Mutating a nanobody against a DUF7660 domain protein

The target is a DUF7660 domain-containing protein from Bacteroidota, possibly one domain of it: MGNNTLPEEVTDRKSFVEFCNSLRTEFNADNDSWKNNTLSTFLEALESYANDIQGYYNNNHLGINADIPTWRTFAAILRGASIYE

The starting nanobody, numbered sequentially along its chain, is: QVQLVESGGGSVQAGGSLRLSCAASGSTKYVLVYGWFRQAPGKEREGVAALVKSTGKTYYANSVKGRFTVSLDNAKNTVYLQMNSLKPEDTALYYCAAVHLLLGDPFEPQNYDYWGQGTQVTVSA

Co-folded model of the target and the binder:
């Protein structure tokens, strides 16, 4: 059974740990699938996307306030950091 | 950047089977999710199945669970939709879709950036 969950499905600490495992497995299998595939570029993207993610929520009409800390938003920021420029 | 070309549509009697193919090309290395959607005349486009490329995790609409299977041949960059036990209600134009980043519902068409032109599936009673 695959461990990768979409950020929408990440609702608690257990599913967040599973999500992180999925990211690690994905990166180890094919790091070229990430635009931000070094620690430095990933951390830079993490900062930028954490700053910008409210825009994604607004543009997609998700009704989520990024200023409220949730496991879903933490997972979403990590997911976006793999590719966000 | 990503081109998607569907094939394998056609006409079949109820109870029959078809396999749709979606050949992906271009910058496919960054695709996170492939999706299959369908649109019947007079209806809105609806999600049918989705597959997360990196893990193979699959999602299915309730109306097709147990009958449809999505899969990916990574070497060919080709996504398949195996459709068994077809019903007249499955008659629709079927679309392949792809996206690099998905933070919402895998069945919401607005979440996908790349679309094929569609292949027609017609199921007669």
């Amino acid at each position: 059974m695959g461990n990768n969950t979409l950020p929408e499905e990440v609702t608690d600490r257990k599913s967040f740990v599973e999500f992180c495992n999925s990211l690690r497995t994905e990166f180890n299998a094919d790091n070229d699938s990430w635009k931000n595939n070094t620690l430095s570029t990933f951390l830079e993207a993490l900062e930028s996307y954490a700053n910008d993610i409210q825009g994604y929520y607004n543009n997609n009409h998700l009704g989520i306030n990024a200023d409220i800390p949730t496991w879903r938003t933490f997972a979403a920021i990590l997911r976006g950091a793999s590719i966000y420029e | 950047q990503v081109q998607l070309v569907e094939s394998g549509g056609g006409s079949v009697q109820a109870g029959g089977s078809l396999r749709l193919s979606c050949a992906a090309s271009g910058s496919t290395k960054y695709v996170l999710v492939y999706g299959w959607f369908r649109q019947a005349p007079g209806k809105e486009r609806e999600g049918v199945a989705a597959l997360v490329k990196s893990t193979g995790k699959t999602y299915y609409a309730n109306s097709v669970k147990g009958r449809f299977t999505v899969s990916l041949d990574n070497a060919k960059n080709t996504v398949y939709l195996q459709m068994n036990s077809l019903k007249p209600e499955d008659t629709a134009l079927y679309y392949c879709a792809a996206v690099h980043l998905l933070l919402g519902d895998p069945f919401e068409p607005q979440n996908y950036d790349y679309w094929g032109q569609g292949t027609q599936v017609t199921v007669s009673a």

All structures here are computed, and every binding outcome is a prediction drawn from them, not a measurement.

The first design carries Y30D, a substitution that reduces predicted affinity for the target. In the starting nanobody, this CDR1 tyrosine lies against the target's S33, K35 and I83, whereas the aspartate variant cannot be placed reliably. A short, charged side chain is probably a poor substitute for a broad ring over these residues, even with a lysine nearby. Y30 stays.

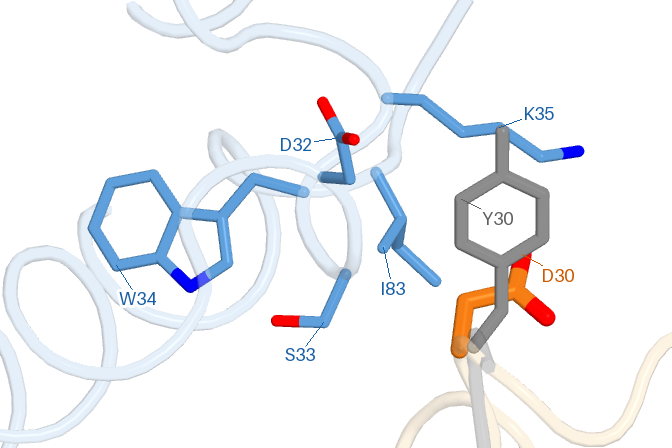
Y30D near target S33, K35 and I83, with the old side chain gray, the new one orange and target residues blue. Here and below, any dashes link polar atoms that lie close in one sampled model; the text counts only contacts that most of the models share.

In silico, the L32F/D105S/Q110N variant's affinity improves over the starting design. In CDR1, F32 keeps the leucine's contact with target R79 and also reaches L6. In CDR3, D105 sat close to the like-charged target E8, while S105 is neutral and makes a backbone hydrogen bond to it. Q110 only grazed target N60 and H61, and N110 has no consistent partner. Better packing and relief of repulsion are both plausible, but the effects cannot be separated. All three mutations go forward.

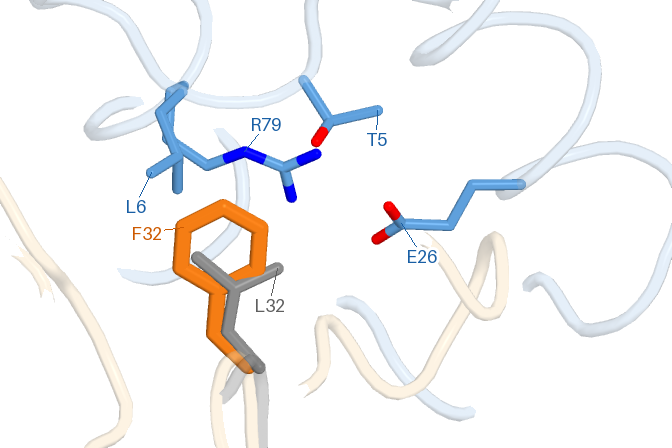
L32F with target T5, L6, E26 and R79.

The predicted effect of Y59D is that binding gets much weaker than in the best design so far. This CDR2 tyrosine rests on target L6 and E9 and hydrogen-bonds to T5 and E9. With aspartate there is no dependable pose. Removing the ring and bringing a negative charge toward E9 could both contribute.

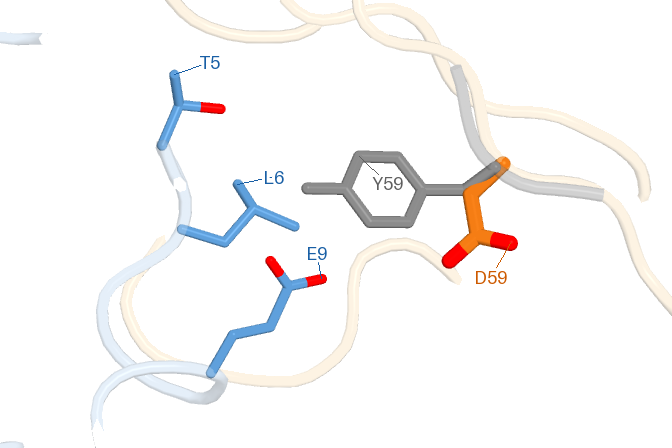
Y59D with target T5, L6 and E9.

Changing the same residue to glutamate, Y59E, leaves the modelled hold on the target much looser. Again the pose is uncertain. The extra methylene adds reach, but a carboxylate can neither cover target L6 like a ring nor ordinarily donate a hydrogen bond to E9. Y59 is retained.

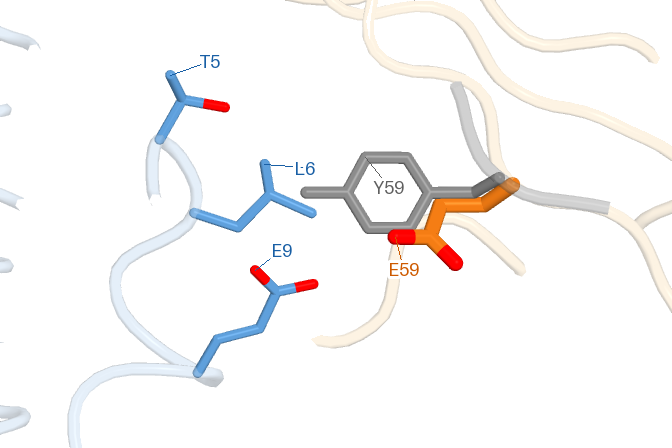
Y59E with target T5, L6 and E9.

The L101V substitution enhances predicted affinity. In CDR3, the leucine touched target Y49, R79 and G80, while valine keeps only G80, and the binder's N110 now meets target H61. The shorter side chain may let the loop seat more comfortably, despite touching less itself. V101 joins the best design so far.

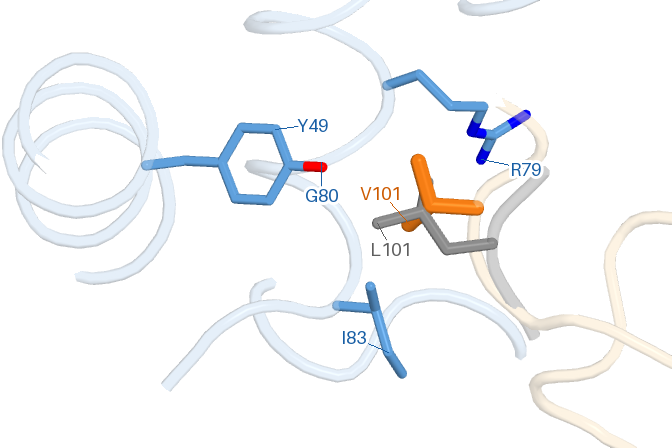
L101V with target Y49, R79, G80 and I83.

With S54G, computed affinity declines relative to the best design so far. The CDR2 serine contacts and hydrogen-bonds to target E26, which glycine hardly reaches. The binder's L103 picks up target A76, but its K57 loses a salt bridge to E9 and its N110 leaves H61. The hydroxyl probably helps anchor CDR2, and serine stays.

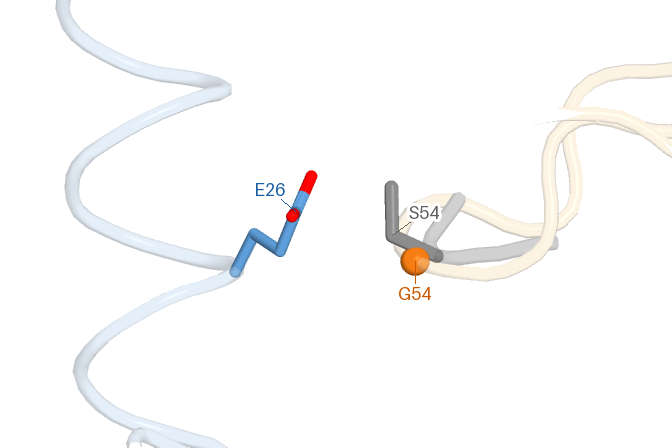
S54G beside target E26.

G104Y is expected to make binding much weaker. The CDR3 glycine only skims target E8, L62 and R72, while tyrosine presses against all three and I64. Its neighbors shift, however. The binder's V101 trades target G80 for I83, and L103 gains P7 and a backbone hydrogen bond with E8 but loses Y57 and its backbone hydrogen bond to R72. The new contacts apparently do not repay the rearrangement, so glycine remains.

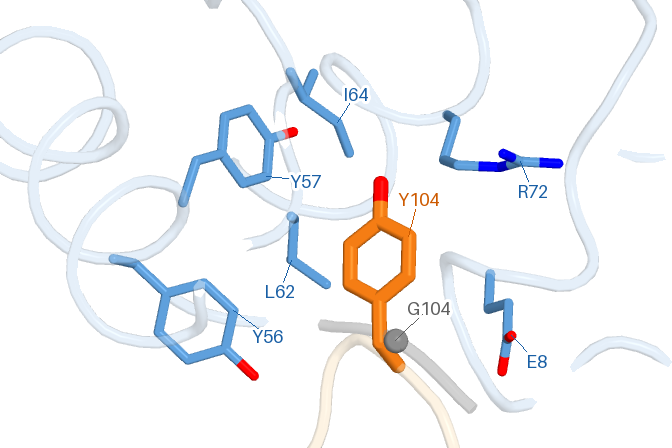
G104Y with target E8, L62, I64 and R72.

For Y59H, the predicted grip on the target is far looser. Histidine still touches target L6, but the tyrosine's contact and hydrogen bond with E9 disappear, as does the salt bridge from the binder's K57 to E9. Since even this ring, normally uncharged, does poorly, repulsion is unlikely to be the whole story at position 59. Tyrosine's length and hydroxyl seem to matter, and it is kept.

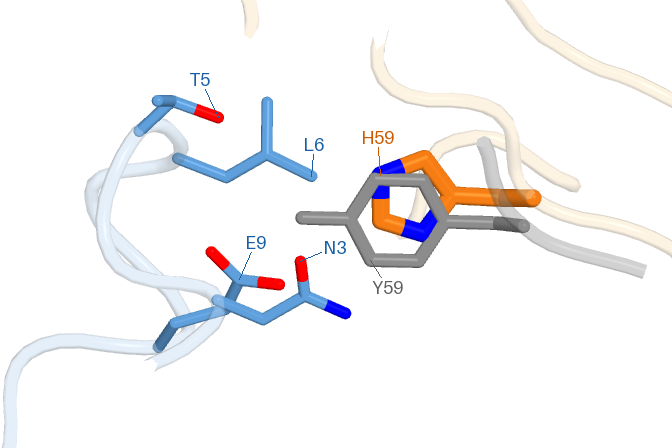
Y59H with target T5, L6 and E9.

The N111K substitution sharply reduces predicted affinity. The CDR3 asparagine sits just within reach of target N60 and L62, whereas lysine lies against both and hydrogen-bonds to the N60 backbone. Meanwhile, the binder's L103 exchanges target Y56 for A76, and N110 loses H61. A long side chain here may push the loop off a better position, and the lysine is dropped.

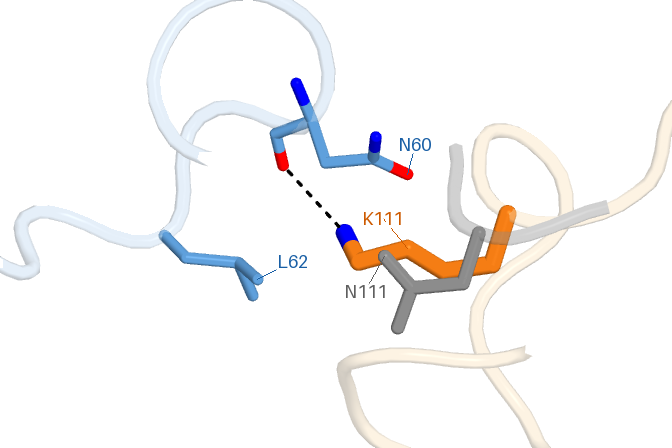
N111K with target N60 and L62.

In silico, L102N/S105R/N110Y falls below the best design so far in affinity. Within CDR3, N102 still meets target L6 but sets a polar amide against that hydrophobic side chain. R105 gives up the serine's backbone hydrogen bond and scarcely touches target E8, despite their opposite charges. Y110 adds target N60 to the existing H61 contact. No single mutation can be blamed, and none is kept.

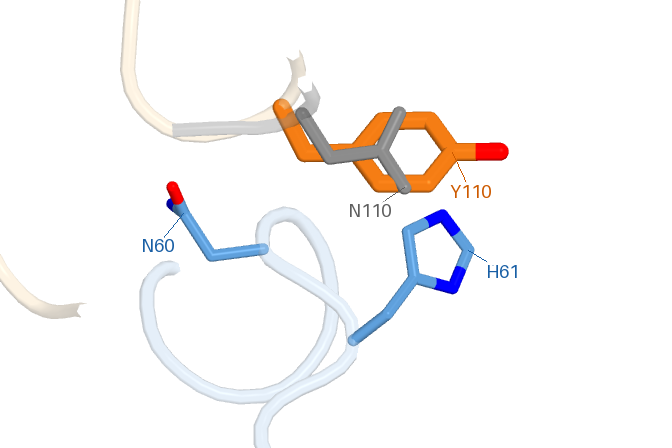
N110Y with target N60 and H61.

The predicted effect of G104N is that binding gets much weaker. Asparagine rests on target L62, and the binder's V101 gains I83 while L103 gains Y49 and A76. Yet N110 leaves target H61, and L103 again loses Y57 and its backbone hydrogen bond to R72. Two quite different side chains now cause that same disruption at L103, suggesting that the loop needs glycine's small size or backbone freedom. G104 stays.

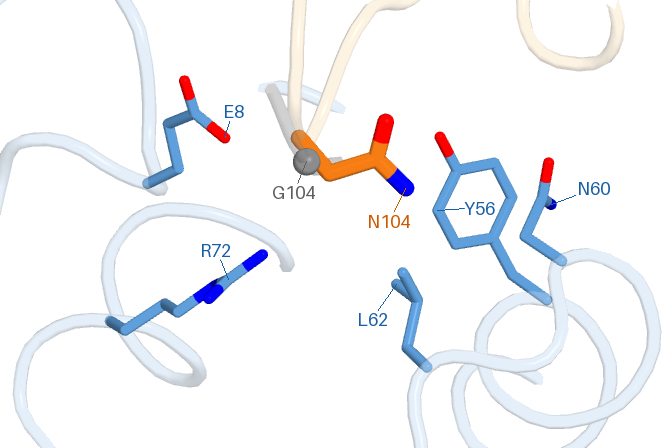
G104N with target E8, L62 and R72.

The combination F32M/T55K/N110R greatly loosens the modelled hold on the target. M32 keeps target R79 but loses the phenylalanine's contact with L6. In CDR2, K55 retains target T5 and adds S22, while R110 touches H61 as asparagine did, and the binder's L103 gains A76. Losing the ring or adding two long, positive side chains might be responsible, but this design cannot distinguish them. It is set aside.

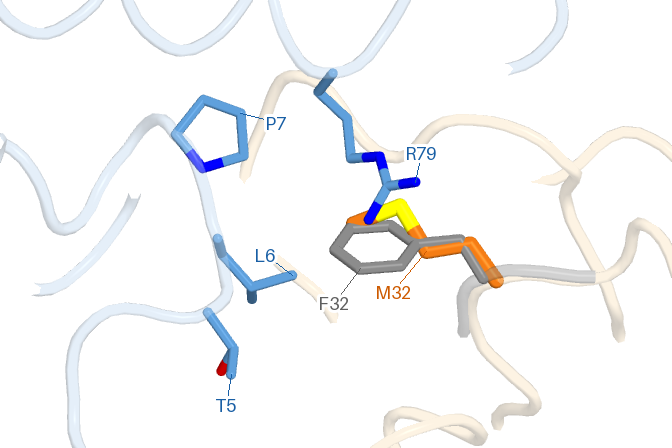
F32M with target T5, L6, P7 and R79.

The L102P substitution raises predicted affinity. Proline sits against target L6, as leucine did, and the binder's N110 gains a contact with N60. With so little change in contacts, one reasonable inference is that proline holds CDR3 in a suitable conformation while preserving a nonpolar surface for L6. P102 is carried forward.

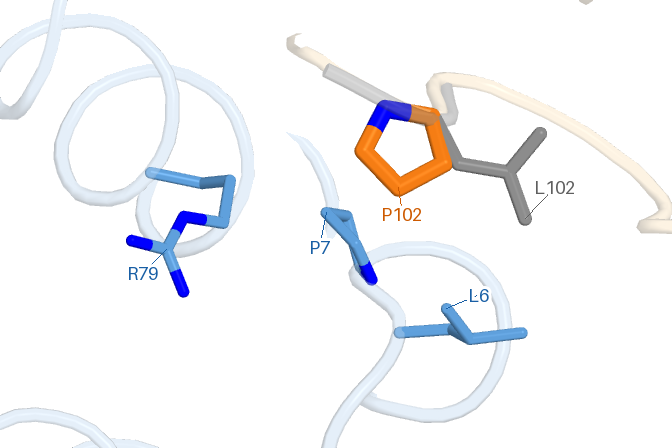
L102P with target L6, P7 and R79.

The K57R variant's computed affinity is on par with the best design so far. Both CDR2 side chains form a salt bridge with target E9 and hydrogen-bond to the N3 backbone. Arginine also leans on N3, with no evident benefit. Either positive residue seems able to do the job, and lysine remains.

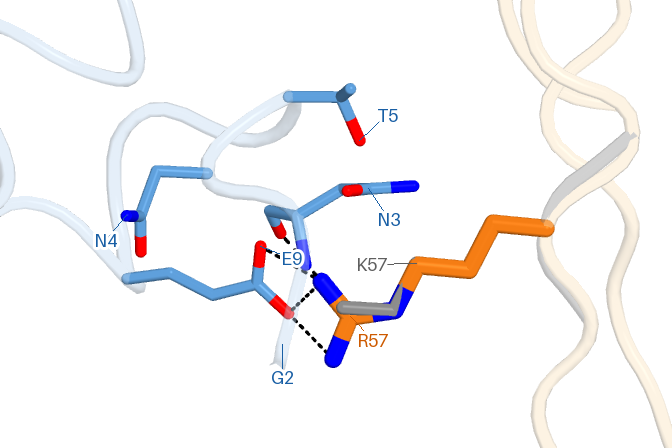
K57R with target N3 and E9.

K29R is expected to make binding neither stronger nor weaker. This CDR1 lysine just brushes target D32 and S33. Arginine makes fuller contact with D32 but forms no salt bridge, so the position probably contributes little with either residue. K29 is left in place.

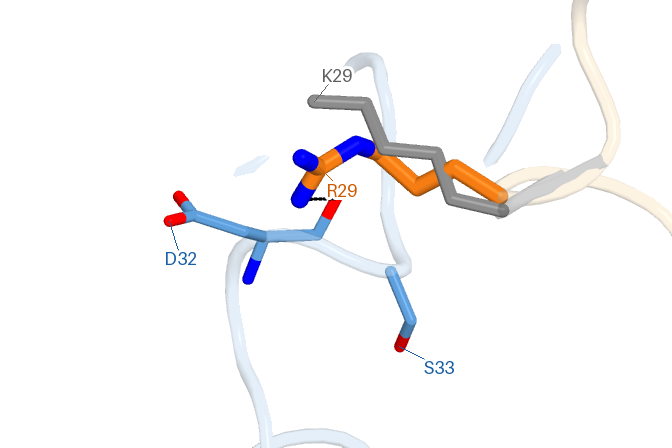
K29R with target D32 and S33.

With P102V, the predicted hold on the target is much looser. Valine loses the proline's contact with target L6 and only grazes P7. The binder's V101 also comes off G80, and N110 off N60. Leucine and proline both reached L6, so hydrophobicity alone seems insufficient, and valine's branching near the backbone may distort the loop. Proline stays.

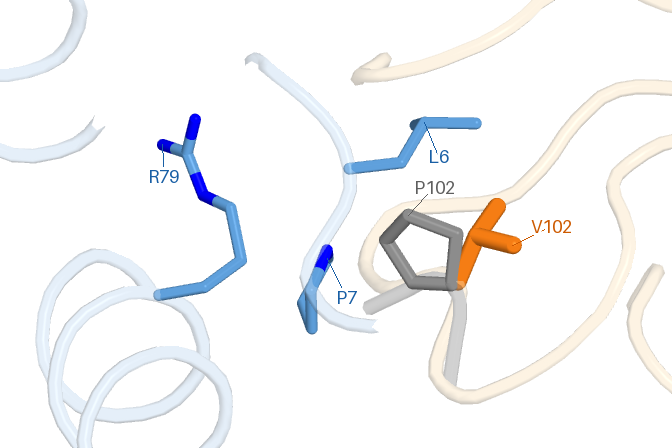
P102V with target L6, P7 and R79.

The V101F substitution lowers predicted affinity. Phenylalanine keeps target G80 and recovers the Y49 and R79 contacts that leucine once made, but the binder's N110 loses both N60 and H61. Both larger residues fare worse than valine, consistent with bulk here displacing another part of CDR3. Valine is retained.

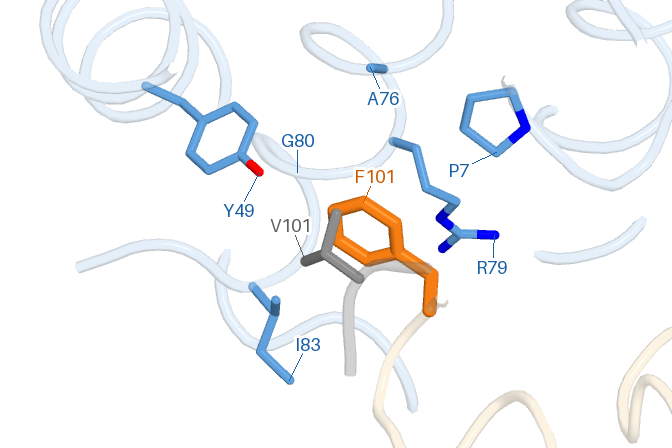
V101F with target Y49, R79 and G80.

In silico, N111T improves affinity over the best design so far. Asparagine lightly touched target N60 and L62, threonine only brushes N60, and the binder's N110 loses H61. These contacts do not explain the gain, though a compact residue may suit the loop better than the long lysine did. T111 is kept.

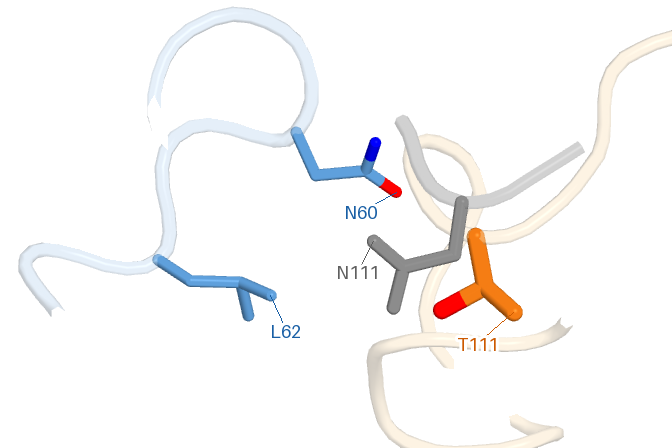
N111T with target N60 and L62.

The best design overall is L32F/L101V/L102P/D105S/Q110N/N111T, with a confidently modelled interface and predicted binding far stronger than at the start: QVQLVESGGGSVQAGGSLRLSCAASGSTKYVFVYGWFRQAPGKEREGVAALVKSTGKTYYANSVKGRFTVSLDNAKNTVYLQMNSLKPEDTALYYCAAVHVPLGSPFEPNTYDYWGQGTQVTVSA

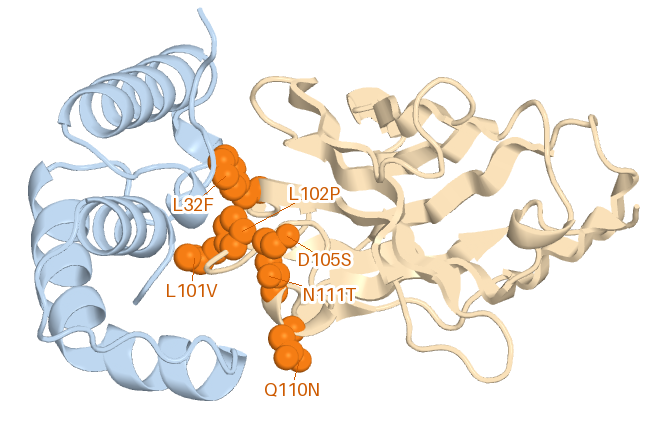
The final complex, with the target pale blue, the binder pale orange and side chains that differ from the start as orange spheres.

The predictions favor a binder that surrounds target L6 with rings, here Y59, P102 and P106, and meets the nearby acidic residues with hydrogen-bond donors or positive charge. That means tyrosine at 59 and lysine or arginine at 57 for target E9, and serine at 54 for E26. In CDR1, they favor Y30 over target S33, K35 and I83. F32 ends up against target T5 and R79, though its benefit, like those of S105 and N110, was never isolated.

In CDR3, the models prefer a compact valine at 101 against target G80 and I83, with H100 also on I83. Proline at 102 and glycine at 104 flank L103, which lies on target Y56 and Y57 and makes a backbone hydrogen bond to R72. N110 contacts target N60, and threonine is preferred at 111. The predictions argue against acidic residues at binder positions 30 and 59, histidine at 59, glycine at 54, bulk at 101, valine at 102, side chains at 104 and lysine at 111. Extra contacts in CDR3 appear to be a poor trade when they unseat the rest of the loop.